The polyhydroxyalkanoic acid system protein from Methylobacterium offers a binder a long, largely helical surface where aliphatic and aromatic side chains lie beside charged ones. The chemical problem is to cover the greasy parts closely while leaving each polar group with a partner or with access to water.

Target sequence: MPKRLTITVPHALGAAEVRRRIDLHMDWAFRRLEAEKIRVEAEDWLGNRRAFSGSGYGQTARVAIQVADDALEVEALVPWMASLFAPVIESVGRHYVGRLLSDEAA

The starting design, a three-helix minibinder of 83 residues: DEEIKEILKIIVNIIVFIFKVLEIINKEFKNKDKRKEGLEKMKKLKEKFIKKLAGSDLSDDEIKRLEKPFEKLFEKLEKEADN

Folding the sequences together gives this model.
Amino acid sequence: MPKRLTITVPHALGAAEVRRRIDLHMDWAFRRLEAEKIRVEAEDWLGNRRAFSGSGYGQTARVAIQVADDALEVEALVPWMASLFAPVIESVGRHYVGRLLSDEAA
Amino acid sequence: DEEIKEILKIIVNIIVFIFKVLEIINKEFKNKDKRKEGLEKMKKLKEKFIKKLAGSDLSDDEIKRLEKPFEKLFEKLEKEADN
């Protein structure tokens, strides 16, 4: 049974800049994942929403992002066993995604 | 650009680690005969993951914050393997 995880990451960049950073770096990140045998498919932007899927090692996960002017909302639909990693995903995801969305990372 | 890619490397490493651990759980925790082997594989995988993090620009405190939730996860998995 899949489980839903939600992470909200505040930012001060505005939605357009966040979308720009995502578009700029996503191909590089996907190539790194594919080199580790995780296939990634990305849908086009639908407004400020973009959805992704990843599969590998017998697992499938789906991720949707929603970009607001002051926050990035990340929804992940993961296999039930991956919910055991929820504290790690939430703590680590918020921290490092927050660094990606800081003025210093620009 | 270089700092962003370093942060992305950390994120990718975490994703890959999680996917690989889930594979081990799926293949080797459902079979009682393989559970000890699966635990050993996960512990080796965690050691490699922590070594990759130590090779980054992360402070010792950041590494400990990342390591702590994984230690709790592995404690839960060890208890479930005993049942």

The binder's first helix runs along the site, while its third helix and the loop before it meet the target's stretch from L84 to Y96. All structures and effects on binding here are computed, not measured. Each trial edits the best design so far, called the baseline.

Trial 1 applies V12W, N26D and L66R, and predicted binding goes down. In the first helix, W12 adds a hydrogen bond to the backbone of target A29, and D26 adds one to target Q59. In the third, R66 loses leucine's packing on target Y96. That lost hydrophobic cover may outweigh the new bonds, and the edits are dropped.

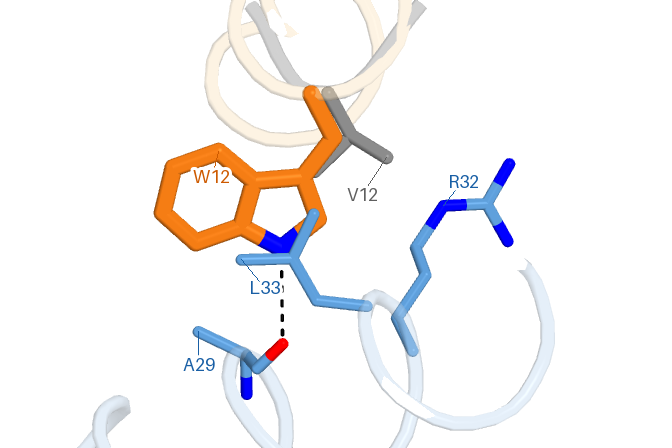
V12W beside target A29, R32 and L33, with the old side chain gray, the new one orange and target residues blue. These views use one predicted model apiece and draw its polar contacts as dashes; some don't hold up in repeat predictions, and the text doesn't count them.

Trial 2 combines I11L, F19W and L58M, and the prediction is essentially no change. Binder L11 and M58 still touch target Y96. The larger W19 reaches further, to target G54, T60 and A61, and hydrogen-bonds to the G56 backbone. The wider footprint brings the set no advantage, so the baseline stays.

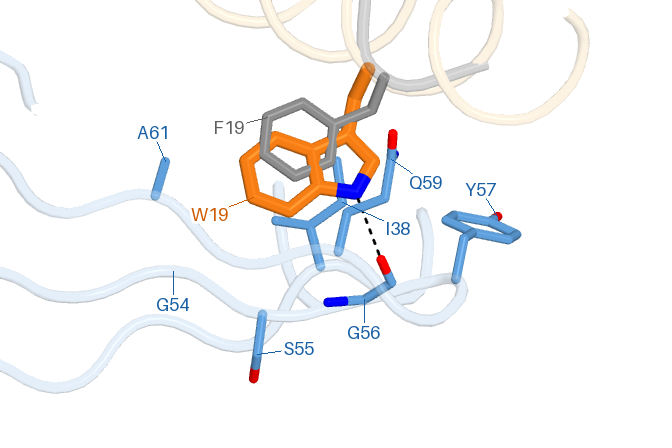
F19W among target I38, G54, G56, Y57, Q59 and A61.

Applied to the baseline in trial 3, K9S is predicted to be binding-neutral. This first-helix position trades packing on target W28 for a hydrogen bond to R32, apparently an even exchange. The edit is not kept.

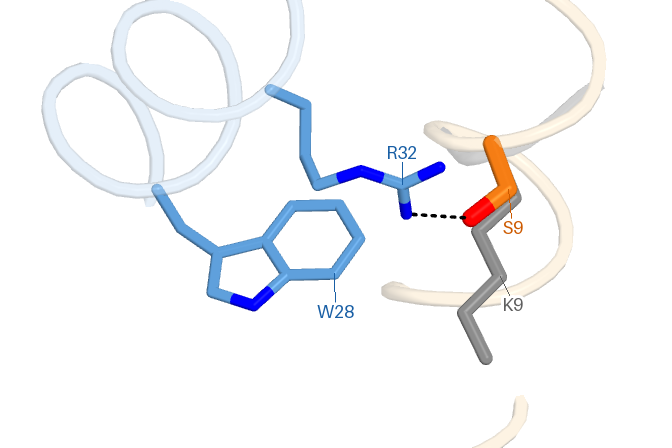
K9S beside target W28 and R32.

With L58M, P69Q and L73I in trial 4, the modelled association seems to improve. The flexible M58 in the binder's loop extends its packing from target Y96 to V92 and H95. In the third helix, Q69 rests on target P87 where proline met V88, and I73 still covers target L84 and F85. A closer fit is plausible, though no single edit can be credited. All three enter the baseline.

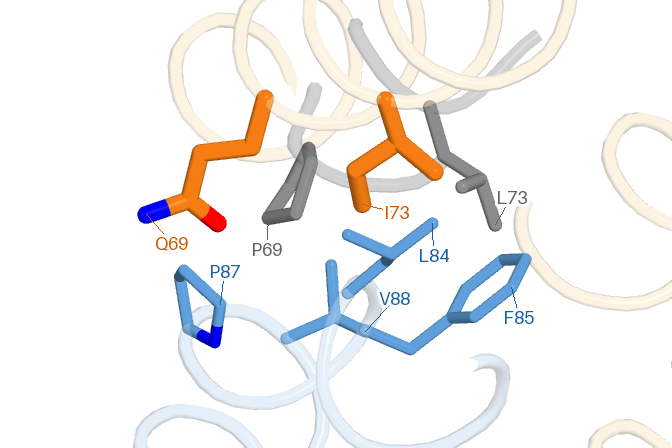
L73I and P69Q beside target L84, F85, P87 and V88.

When trial 5 applies I14L, computed binding goes up. Both side chains pack from the first helix onto target V92, so the contacts do not explain the gain. Leucine branches further from the backbone and may suit the helix or the local space better. The edit is carried forward.

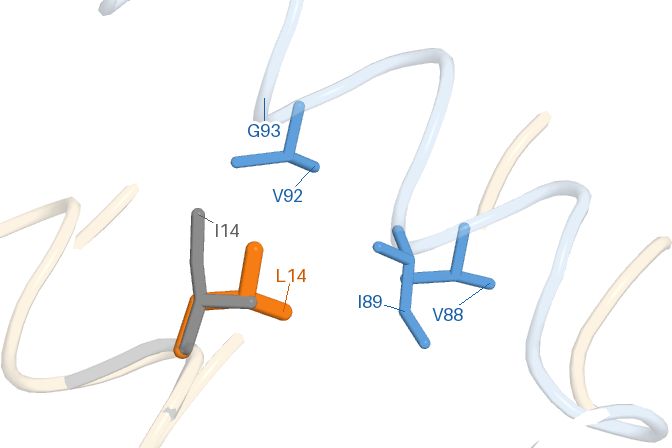
I14L beside target V88, I89, V92 and G93.

For I73H in trial 6, the prediction is a large loss. Histidine still touches target L84 and F85 and adds a hydrogen bond to the L84 backbone, but binder F17 loses target F85 and binder D57 loses its bond to target Y96. The rigid, polar ring may fit this greasy patch poorly and shift the binder. I73 stays.

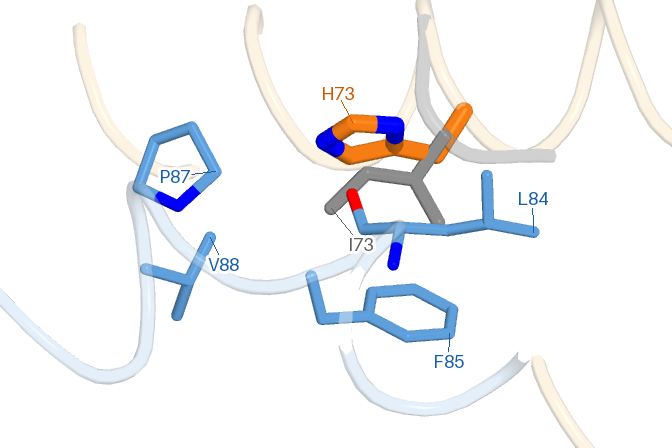
I73H beside target L84, F85, P87 and V88.

Applied together in trial 7, K9G, E23S and D57G are computed to be neutral. G9 gives up packing on target W28 and R32 but removes a positive charge near that arginine, while S23 still touches target Y57. In the loop, G57 forfeits a salt bridge to target R99, which instead bonds to the backbone of binder S56. These effects may cancel, and the baseline stands.

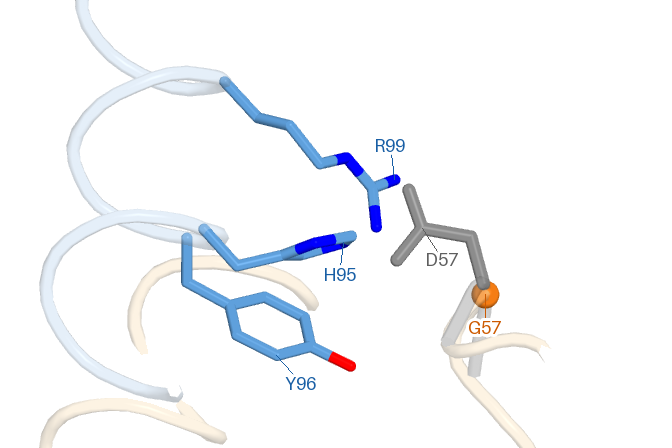
D57G beside target H95, Y96 and R99.

With I7V, I11F and E23S in trial 8, the predicted association seems to deteriorate. The smaller V7 and bulkier F11 keep their partners around target Y96 and L100. S23 bonds to the backbone of target Y57, while binder F19 loses contact with that tyrosine. The contacts point to no clear cause, and the edits are discarded.

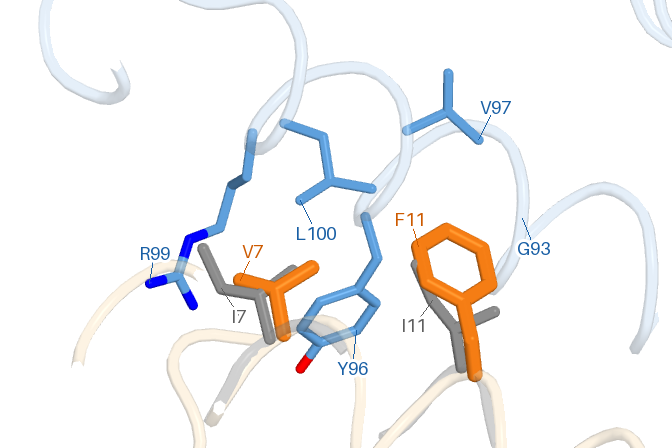
I11F and I7V beside target Y96, V97, R99 and L100.

Trial 9 applies K5A, D57L and I73S, and predicted binding stays flat. A5 largely lets go of target W28, and L57 replaces the salt bridge to target R99 with packing. S73 touches target F85 and bonds to the L84 backbone, as histidine does, suggesting that polarity alone does not explain the cost of I73H. The baseline is unchanged.

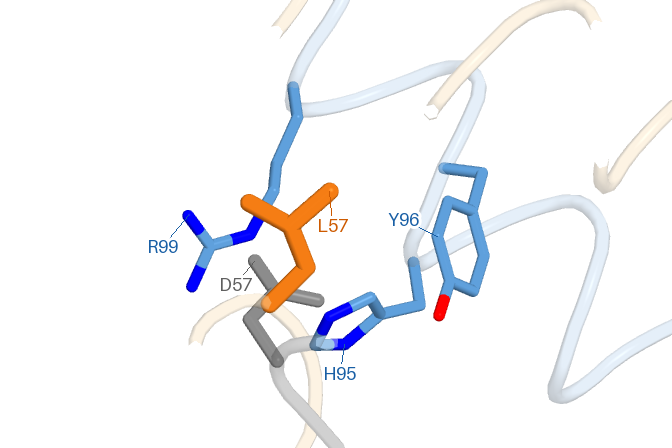
D57L beside target H95, Y96 and R99.

The computed result for trial 10, with I15R, L53T and D57N, is a large loss. R15 puts a charged side chain against target L33. In the second helix, T53 loses leucine's packing on target V92 and Y96, and in the loop N57 lacks the bridge to target R99. Since neutral trials also lose that bridge, the two hydrophobic positions are the likelier causes. None of the edits is kept.

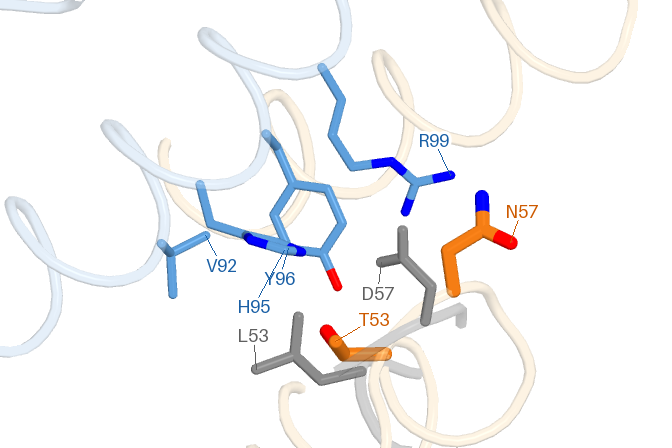
D57N and L53T beside target V92, H95, Y96 and R99.

In trial 11, N26I is predicted to be binding-neutral. Either side chain only grazes target Q59 from the first helix, probably too lightly for its chemistry to matter. N26 remains.

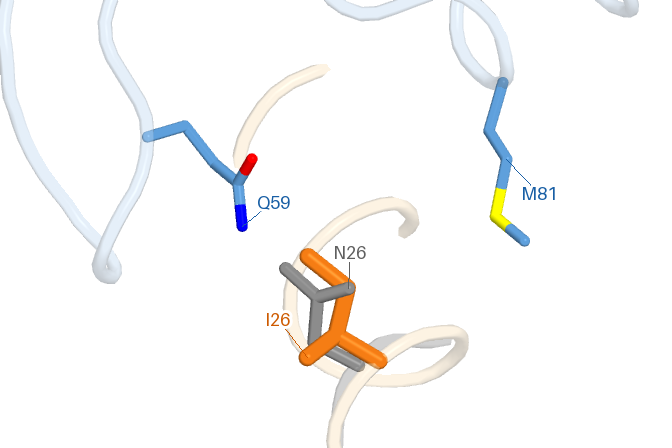
N26I beside target Q59 and M81.

With I15V, E23S and D57G in trial 12, the modelled association seems to hold. V15 preserves hydrophobic contact with target L33, and S23 bonds to the backbone of target Y57. G57 disengages, but the backbone of binder S56 again picks up target R99, perhaps compensating. The baseline stays.

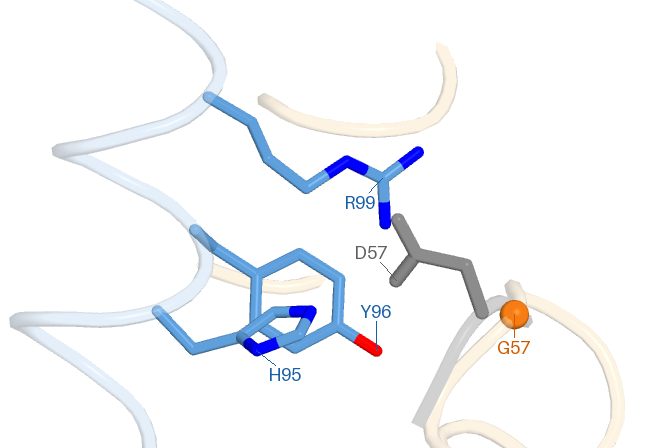
D57G with target H95, Y96 and R99.

When trial 13 applies I15R, I25S and Q69Y, predicted binding goes down. S25 still touches target M81, and Y69 spreads from target P87 onto V88. R15 again meets target L33. Its presence in both losing sets suggests that charge is unwelcome there, although it is never tested alone. The edits are dropped.

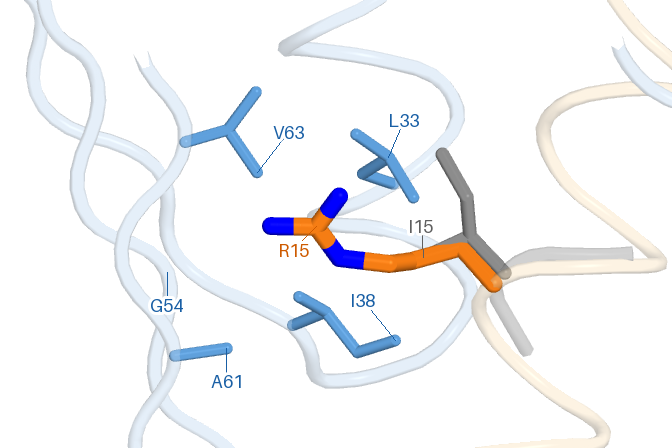
I15R among target L33, I38, G54, A61 and V63.

For L8F, K9S and D57S in trial 14, the prediction is a gain. F8 keeps target H25 and W28, leaves L100 and reaches I22 and M26. S9 removes the like charge near target R32, and S57 hydrogen-bonds to target H95 and R99. Binder I4 gains target R21 and L24 while binder I11 loses its packing, suggesting that the first helix settles differently. All three edits join the baseline.

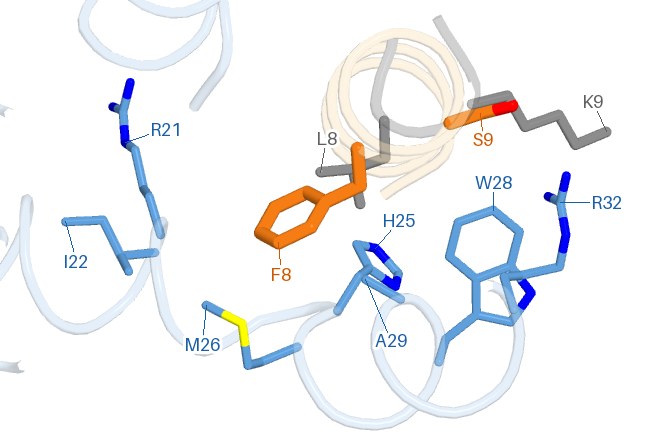
L8F and K9S among target I22, H25, M26, W28 and R32.

Applied in trial 15, E3H, F19V and L66W are predicted to disfavor binding strongly. H3 loses a salt bridge to target R99, as does binder E6. V19 keeps target I38 and Y57 but loses the ring's contact with G54, S55, G56 and Q59. W66 trades target V88 for S91. Lost charge pairing and lost packing could both contribute, and the baseline stands.

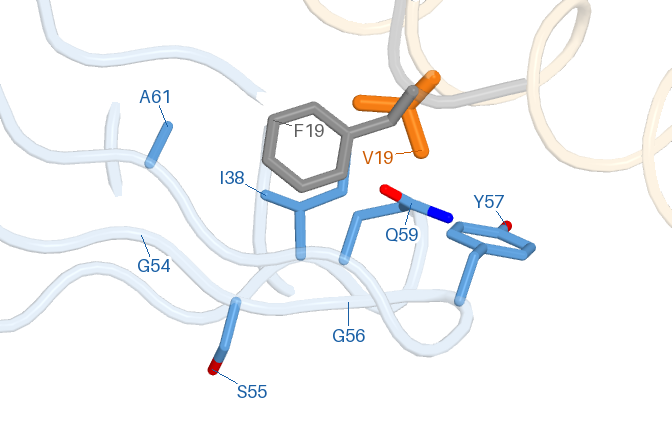
F19V among target I38, G54, S55, G56, Y57 and Q59.

With D1S, E23N and E80L in trial 16, the computed association seems to improve. At the binder's N-terminus, S1 loses a backbone hydrogen bond to target H25. N23 still packs on target Y57, and L80 in the third helix only brushes target L84. The contacts do not explain the gain, though each edit removes a negative charge, which may help. All three are kept.

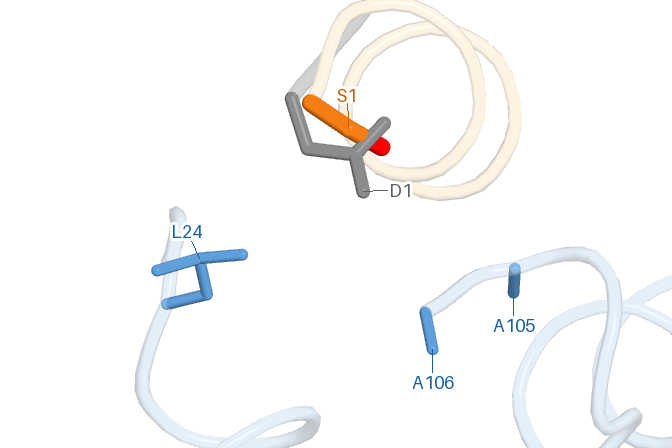
D1S beside target L24, A105 and A106.

Trial 17 applies E6D, F70Y and L77Q, and predicted binding falls sharply. The shorter D6 no longer bridges to target R99. In the third helix, Y70 keeps target F85 and V88 but brings a hydroxyl to that greasy patch, and Q77 nearly loses target L84. Any of these could be costly, and none is kept.

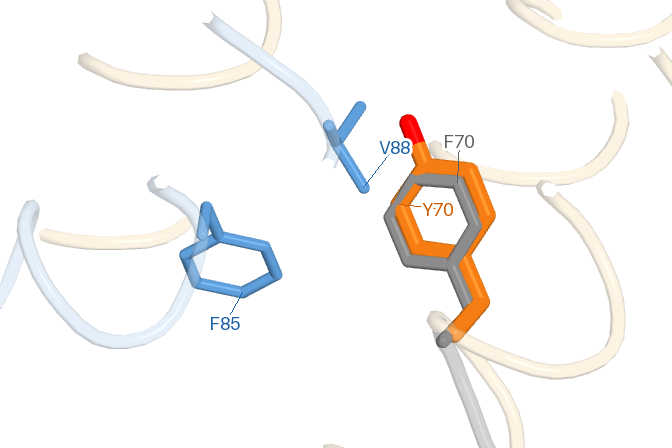
F70Y beside target F85 and V88.

The best design overall is the baseline from trial 16, which is predicted to bind far better than the start and has a confidently modelled interface. It carries D1S, L8F, K9S, I14L, E23N, D57S, L58M, P69Q, L73I and E80L.

Final sequence: SEEIKEIFSIIVNLIVFIFKVLNIINKEFKNKDKRKEGLEKMKKLKEKFIKKLAGSSMSDDEIKRLEKQFEKIFEKLEKLADN

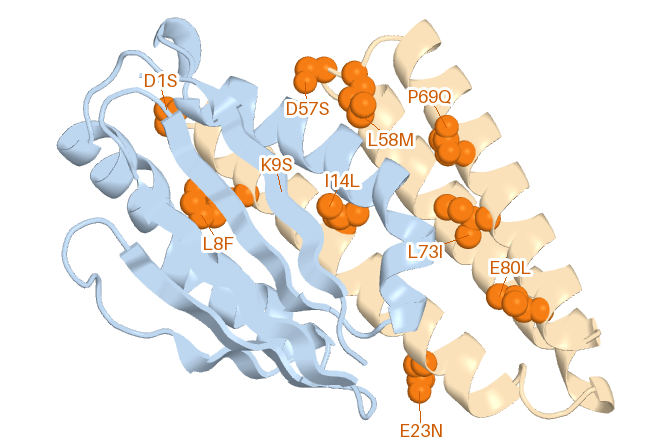
The whole final complex, with the target pale blue, the binder pale orange and the side chains that differ from the start as orange spheres.

The predictions favor a binder whose first helix presents a continuous hydrophobic face: I4 and F8 near target H25, an aliphatic residue at 15 against target L33, and a large aromatic at 19 across target I38 and S55 to Q59. Leucine at 14, against target V92, is the only gain traced to a single edit. Binder L53, M58 and L66 cover the target helix around V92 and Y96, while binder F70, I73 and L77 cover the patch around target L84 and F85.

Around this core, the favored design keeps glutamates at 3 and 6 for target R99, has small polar residues at 9 and 57, and is uncharged at 1, 23 and 80, though positions 9, 23 and 57 tolerate variety. The predictions argue against histidine at 73 and, less surely because the edits come in groups, against arginine at 15, a small residue at 19, and added polarity at 53, 70 or 77. They give little reason to trade well-fitted hydrophobic packing for an extra hydrogen bond.